A surface that mixes oily side chains with polar and charged ones sets a binder a double task: cover the nonpolar parts without stranding polar groups away from water or a partner. The target here, a DUF6848 domain-containing protein from Treponema, presents such a surface on a mostly helical face, and a 67-residue minibinder lays two helices against it.

Target sequence: MTLEKAKIEELKTKYPQGIFEGAIDFTTTENTTEQVEFIYRKPVIADMESYSKAAQKNPITANLNLIQSLIVHPEPAPIITQLRDYPAAYSRFVDDVISPFFGANVAVRSRKL

Starting binder: SEEDDEDLSEEELLERILIQTFGRLMYTAQRIEAAIDAGDEEQEERLQKLFRRFLALFERQLAELNQ

Backbone model:
């Protein structure tokens, strides 16, 4: 991801717990390969508390709200739309970008049967 | 081995357990969405019950961490 150094330093100051670079490749309906690049932050306990409240109402919405809150650049809404339009990209985002911060063993439990 | 036995504080151990439960919640929610998309109502209902069980555990773990 090409991003100005000043913007990166701004984000590091805003998110002292750390920021990370991620990318997801997917195939559009026009059969071209597109890449979505983003910067995300590490989840903290407050995010888990917010997730719990949202999850009591709707587990799917709770997941999407968390993902939206973790993406700090660019704007999350277009990325969320793409994730929902392309389930394989959604699964990759959860498995490869989010899950490492919540215990690596979660990915092991996705066994093929 | 001796290197496998880390001295984790009670708070660090609770955080690891909490994160594990959180991961199970996220994956269960993803499976619920997949069941809905497939029109599999029995699987959805089963996964919703499992999700609520993990959520109750998660809420208890959060409460313990905040004490």
């Amino acid at each position: 991801m090409t991003l100005e150094k000043a913007k990166i330093e701004e984000l590091k100051t805003k998110y002292p717990q750390g920021i990370f670079e991620g990318a997801i490749d997917f195939t559009t309906t026009e059969n071209t390969t597109e890449q979505v690049e983003f910067i995300y932050r590490k989840p903290v306990i407050a995010d888990m508390e917010s997730y719990s409240k949202a999850a009591q109402k709707n587990p799917i919405t709770a997941n999407l709200n968390l993902i939206q809150s973790l993406i700090v650049h660019p704007e999350p809404a277009p990325i969320i739309t793409q994730l929902r339009d392309y389930p394989a990209a959604y699964s990759r985002f959860v498995d490869d970008v989010i899950s490492p911060f919540f215990g690596a063993n979660v990915a092991v439990r996705s066994r093929k049967l | 081995s001796e290197e496998d036995d880390e001295d984790l504080s009670e708070e660090e151990l609770l955080e690891r357990i909490l994160i594990q439960t959180f991961g199970r919640l996220m994956y269960t929610a993803q499976r619920i969405e997949a069941a809905i998309d497939a029109g599999d109502e029995e699987q959805e209902e089963r996964l919703q019950k499992l999700f609520r069980r993990f959520l109750a555990l998660f809420e208890r773990q959060l409460a313990e961490l905040n004490q």

The structures and effects on binding described here are a prediction model's estimates, presumably sensible but not measured. Each trial mutates the incumbent, the best design so far, and is judged against it.

Trial 1, Q30K, is predicted to be neutral. On the binder's first helix, glutamine rests against target Y90 and hydrogen-bonds to S91. Lysine instead lies along target S91, V94 and D95, forming a salt bridge with the aspartate. The trade is apparently even, and the starting design stays.

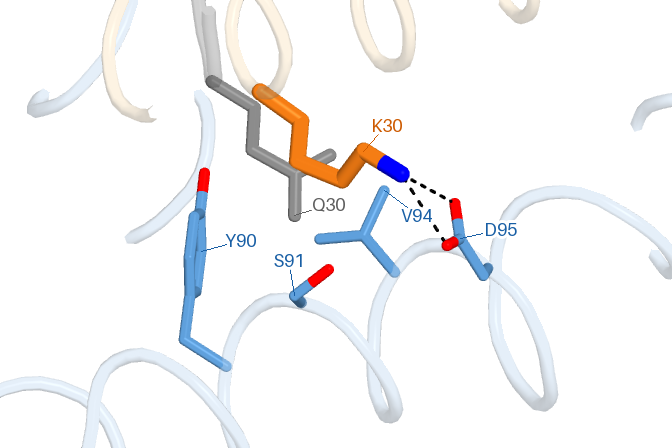
Q30K near target Y90, S91, V94 and D95, with the old side chain gray, the new one orange and target residues blue. These views use one predicted model apiece and draw its polar contacts as dashes; some don't hold up in repeat predictions, and the text doesn't count them.

Trial 2 makes L62Y, and predicted affinity falls. This second-helix leucine touches target M48 and E49. Tyrosine keeps E49 but exchanges M48 for I45, while binder N66 loses its hydrogen bond to target E49. The ring may be too bulky to sit where leucine does.

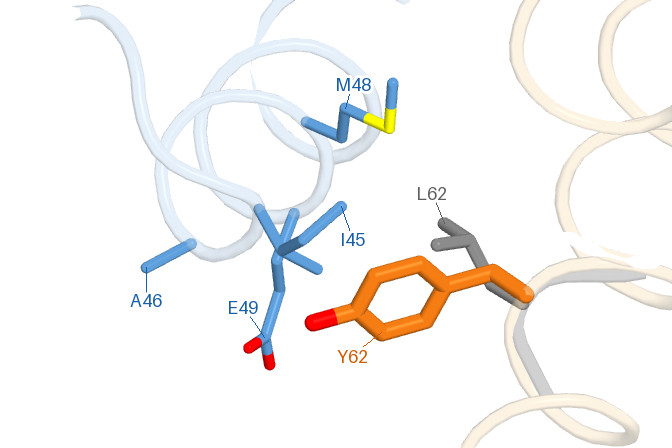
L62Y near target I45, M48 and E49, with the old binder overlaid on the new pose.

Trial 3 pairs L18V with F51E and is expected to hurt. The shorter valine only grazes target M48, and glutamate keeps the phenylalanine's contact with target P59 but not A55. The binder shifts, and its I32 leaves target P59. Both mutations remove nonpolar surface, so either could be responsible.

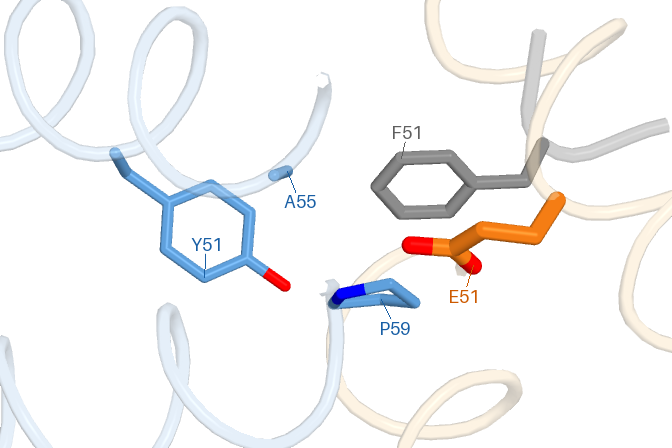
F51E beside target Y51, A55 and P59.

In trial 4, R24Y leaves predicted affinity essentially unchanged. Neither side chain makes a lasting contact with the target from this first-helix position, which probably explains the indifference. The mutation is not kept.

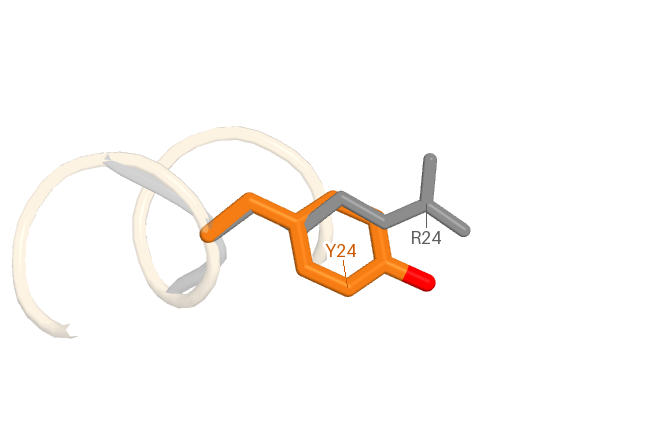
R24Y, with the old binder overlaid on the new pose and no target residue near enough to draw.

Trial 5, M26E, is computed to be unfavorable. From the first helix, methionine nestles among target Y51, N63, L66, I98 and F102, with a backbone hydrogen bond to N63. Glutamate touches only target V94, and a new contact between binder F58 and target Y51 does not compensate. A carboxylate is presumably too costly to bury in this largely hydrophobic pocket.

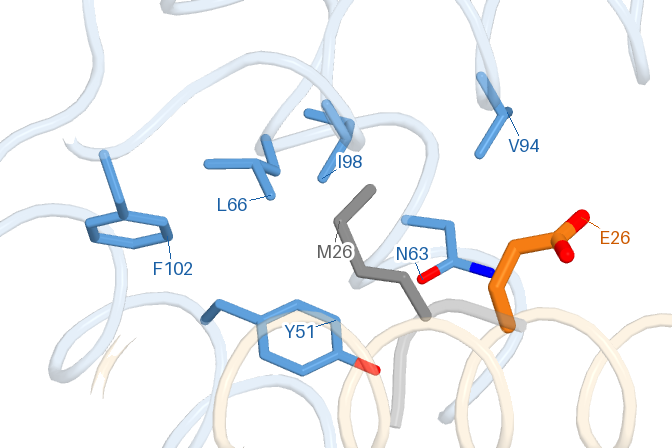
M26E with target Y51, N63, L66, V94, I98 and F102.

Trial 6 combines A29S and Q48I, a pair predicted to be deleterious. Serine retains alanine's contact with target P59 and adds hydrogen bonds to the backbone of P59 and I60. Binder Q48 only brushes target P59, and isoleucine finds no steady partner. The new bonds may not repay the cost of removing water from a hydroxyl, but the two mutations cannot be separated here.

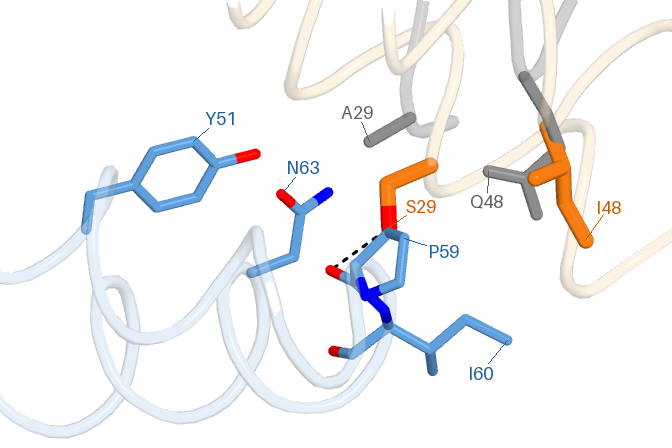
A29S and Q48I with target Y51, P59, I60 and N63.

Trial 7, I19N, is expected to make little difference. Isoleucine and asparagine both touch target F102 from the first helix, suggesting that isoleucine's hydrophobicity earns little here. The incumbent stands.

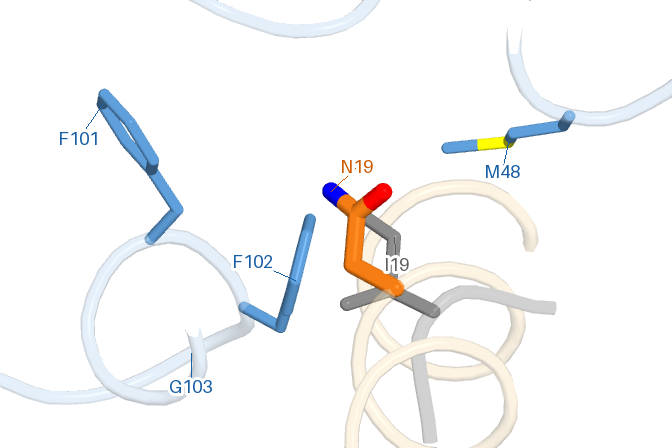
I19N near target M48, F101 and F102.

With M26A in trial 8, predicted affinity falls. Alanine has backbone hydrogen bonds to target Y51 and N63, and binder L25 gains one to Y51, but all of methionine's packing disappears. Since no charge is introduced, simply emptying the pocket appears costly.

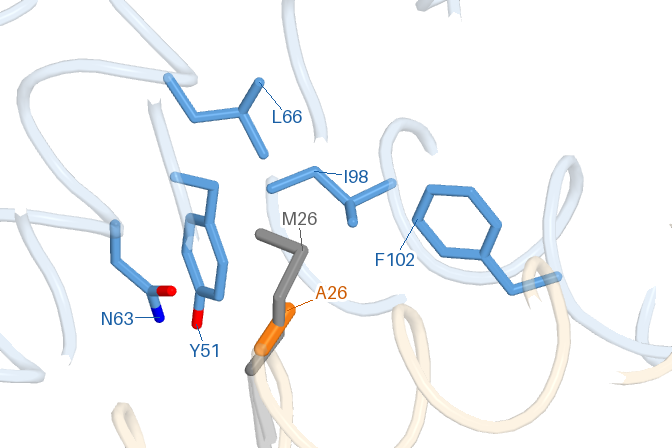
M26A among target Y51, N63, L66, I98 and F102.

Trial 9, E33A, is predicted to be beneficial. The first-helix glutamate contacts target I60, whereas alanine contacts both I60 and Y90. Binder F22 also gains target P43, and binder Q30 settles against target S91. Removing a long, charged side chain may let the helix sit more snugly. This design becomes the incumbent.

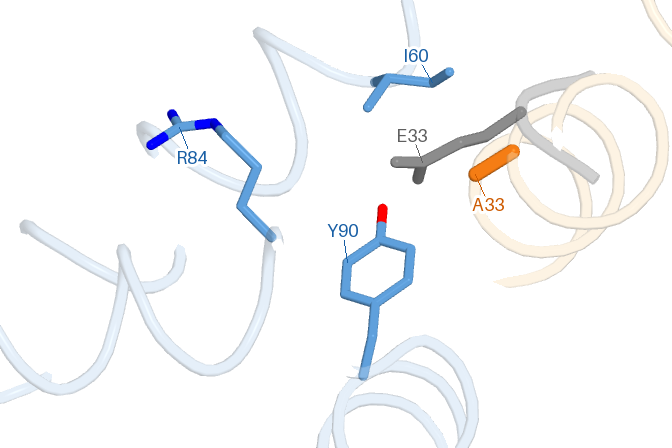
E33A near target I60, R84 and Y90.

Trial 10 adds I19W and Q30K, and predicted affinity rises. Where isoleucine reaches only target F102, tryptophan spreads across P43, V44, I45, M48 and F102, although binder F22 gives up P43. Lysine keeps glutamine's contacts with target Y90, S91 and V94, replacing the S91 hydrogen bond with a salt bridge to D95. Q30K alone was neutral on the starting design, so the broad indole ring is the likelier contributor, though this trial does not isolate it. Both mutations are carried forward.

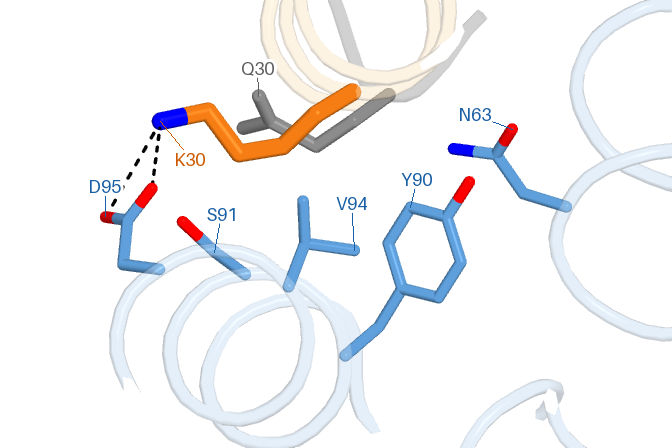
Q30K beside target Y90, S91, V94 and D95.

Trial 11, F22W with E59D, is computed to be neutral. Binder F22 already lies against target M48, Y51, L66 and F102, and tryptophan adds P43 and D47. On the second helix, aspartate preserves glutamate's hydrogen bonds to target S52 and Q56. The wider footprint brings no evident gain, and neither mutation is kept.

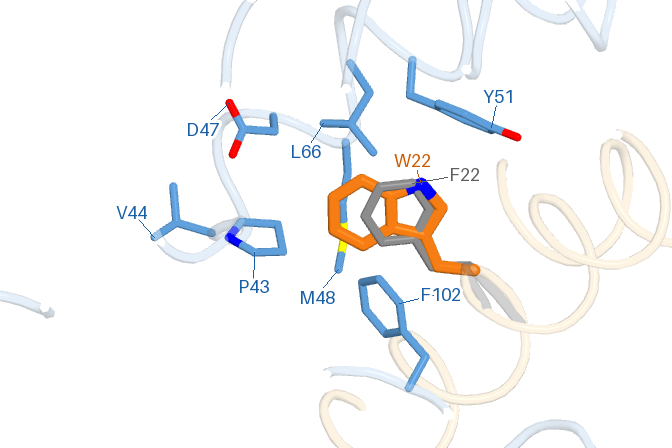
F22W among target P43, D47, M48, Y51, L66 and F102.

In trial 12, M26I is expected to help. Isoleucine keeps methionine's contacts with target Y51, L66, I98 and F102; it no longer packs against N63, but the backbone hydrogen bond survives. The contacts alone do not explain the gain. Plausibly, isoleucine fills the pocket as alanine and glutamate cannot, while having less flexibility to lose than methionine. It joins the incumbent.

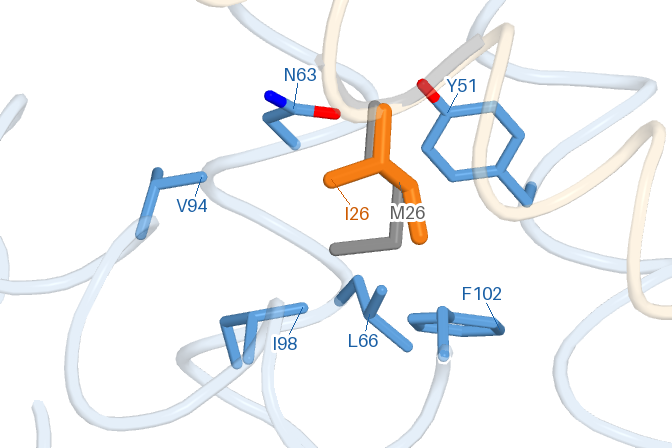
M26I among target Y51, N63, L66, I98 and F102.

Predicted affinity holds steady with L65E in trial 13. Near the end of the second helix, leucine touches target I45, while glutamate has no stable contact, and binder L62 also parts from target E49. These peripheral contacts seem to be worth little. The incumbent retains leucine.

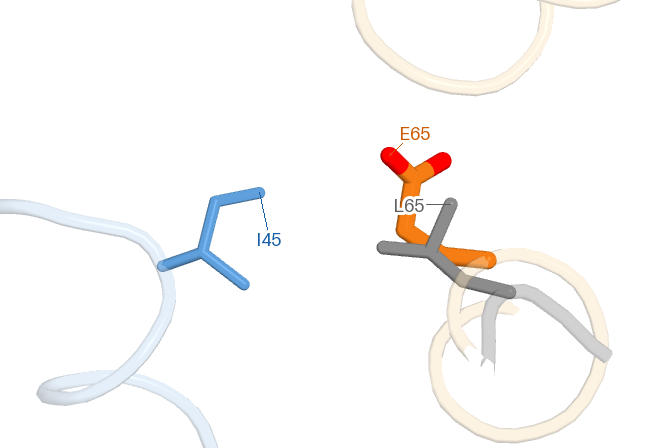
L65E near target I45.

Trial 14 introduces A29W and L55H, which together are predicted to be strongly deleterious. Alanine touches only target P59; tryptophan adds I60, N63, Y90 and a hydrogen bond to the P59 backbone. Histidine keeps leucine's contact with target Q56 but trades A55 for hydrogen bonds to S52. Meanwhile, binder W19 loses target I45, and binder I26 loses both target L66 and its bond to N63. Added bulk may pry established contacts apart, though neither mutation is tested alone.

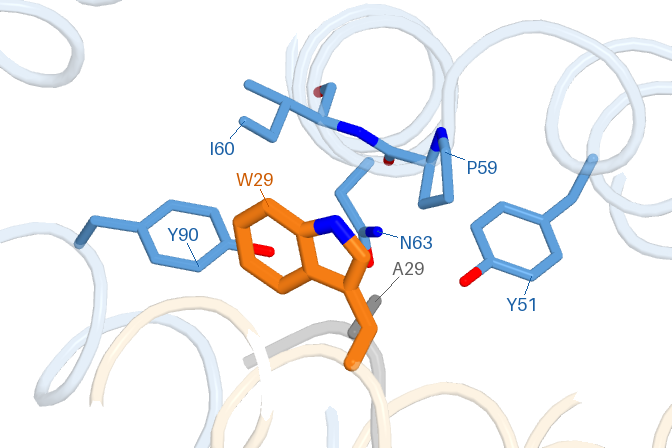
A29W beside target P59, I60, N63 and Y90.

Trial 15 takes F22W by itself, with no appreciable change in predicted affinity. Tryptophan again adds target P43 and D47 to phenylalanine's contacts. Phenylalanine probably covers the useful surface already, and it stays.

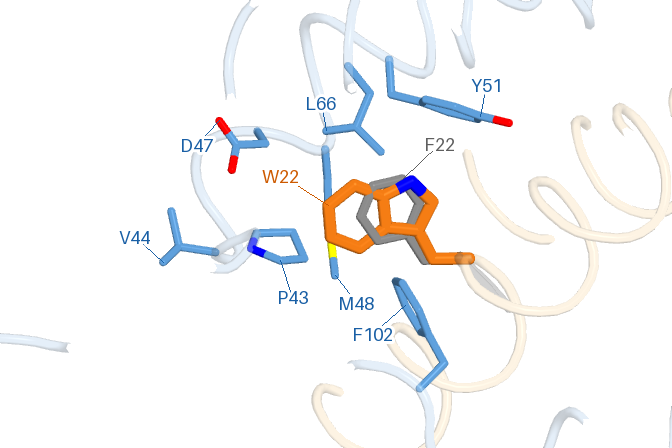
F22W with target P43, D47, M48, Y51, L66 and F102.

Trial 16, E59D alone, is predicted to be neutral. The shorter acid still hydrogen-bonds to target S52 and Q56, so either length seems to serve. The incumbent is unchanged.

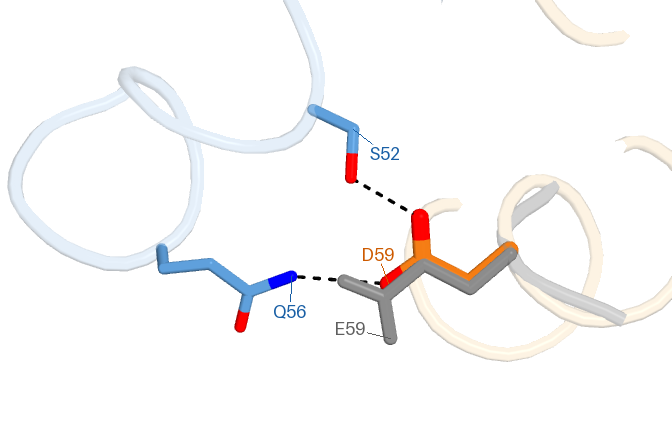
E59D beside target S52 and Q56.

Trial 17 brings W19L and G23L, a combination computed to be unfavorable. At binder position 19, leucine holds target M48 and F102 but loses P43, V44 and I45. At position 23, leucine meets target S99 and F102, where glycine only skims F102. Binder K30 also stops packing against target D95. The new contacts apparently fail to offset the losses.

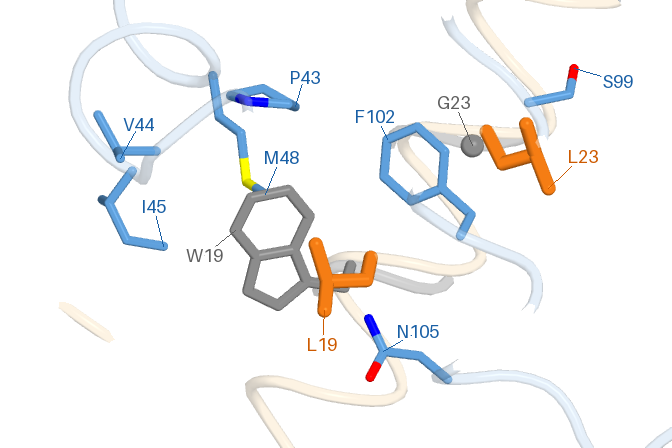
W19L and G23L with target P43, V44, I45, M48, S99 and F102.

In trial 18, W19L alone is expected to hurt. Contacts with target P43, V44 and I45 vanish again, this time with no second mutation involved. Given that isoleucine and asparagine performed alike earlier, tryptophan's reach seems to matter more than hydrophobicity alone.

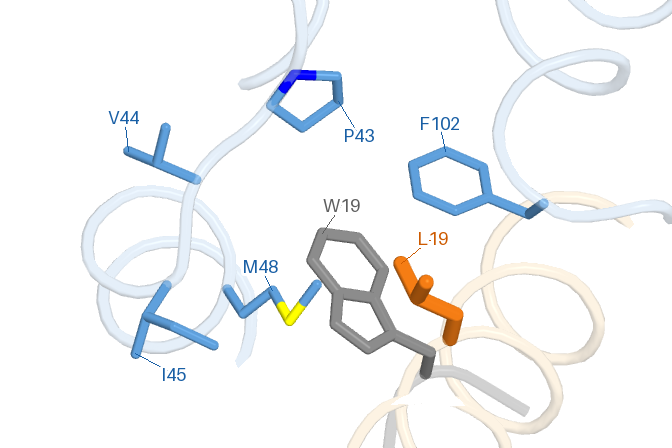
W19L near target P43, V44, I45, M48 and F102.

Trial 19, E59H, is computed to be neutral. Histidine loses glutamate's hydrogen bonds and scarcely reaches target S52 and Q56. Those bonds probably contribute little, perhaps because water can satisfy the same groups. Glutamate remains.

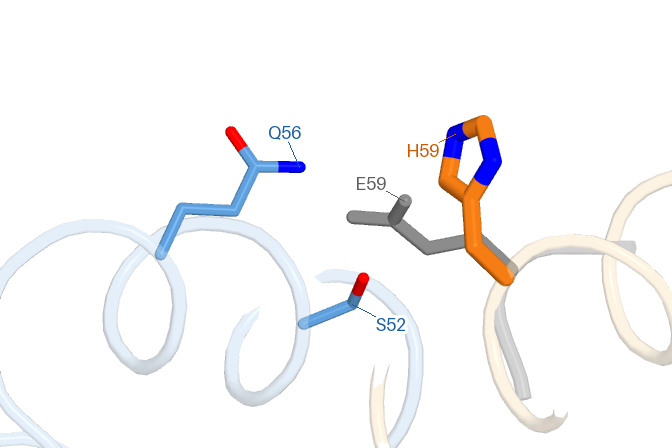
E59H near target S52 and Q56.

The best design is the incumbent from trial 12. It carries I19W, M26I, Q30K and E33A, has a confidently modelled interface, and is predicted to bind far better than the start.

Final binder: SEEDDEDLSEEELLERILWQTFGRLIYTAKRIAAAIDAGDEEQEERLQKLFRRFLALFERQLAELNQ

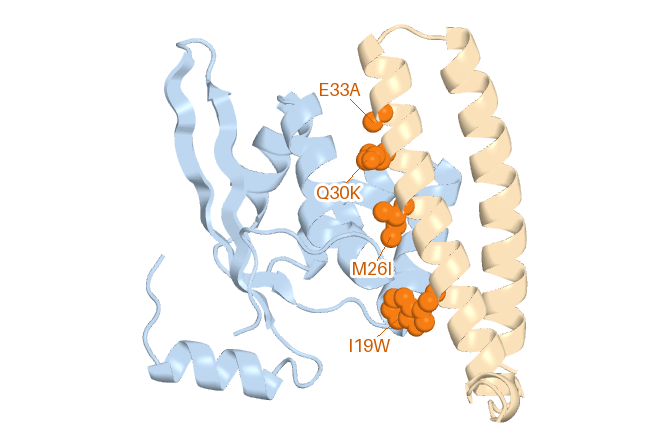
The final complex, with the target pale blue, the binder pale orange and side chains that differ from the start as orange spheres.

For this target, the predictions favor a hydrophobic core on the binder's first helix. Position 19 does best with tryptophan, spanning target P43 to I45, M48 and F102. Position 22 accepts phenylalanine or tryptophan, and position 26 needs a substantial nonpolar side chain, with isoleucine the best tried, against target Y51, L66, I98 and F102. Alanine suits position 33 and seems the safer choice at 29, although its replacements there came only in pairs. Position 30 accepts glutamine or a lysine that pairs with target D95.

On the binder's second helix, the predictions favor leucine over tyrosine at 62 and, less certainly, keeping F51 and L55 nonpolar, while 59 and 65 tolerate the changes tried. They argue against charging or emptying the pocket around binder position 26, shrinking the tryptophan at 19, and adding bulk that gains local contacts at the expense of the core.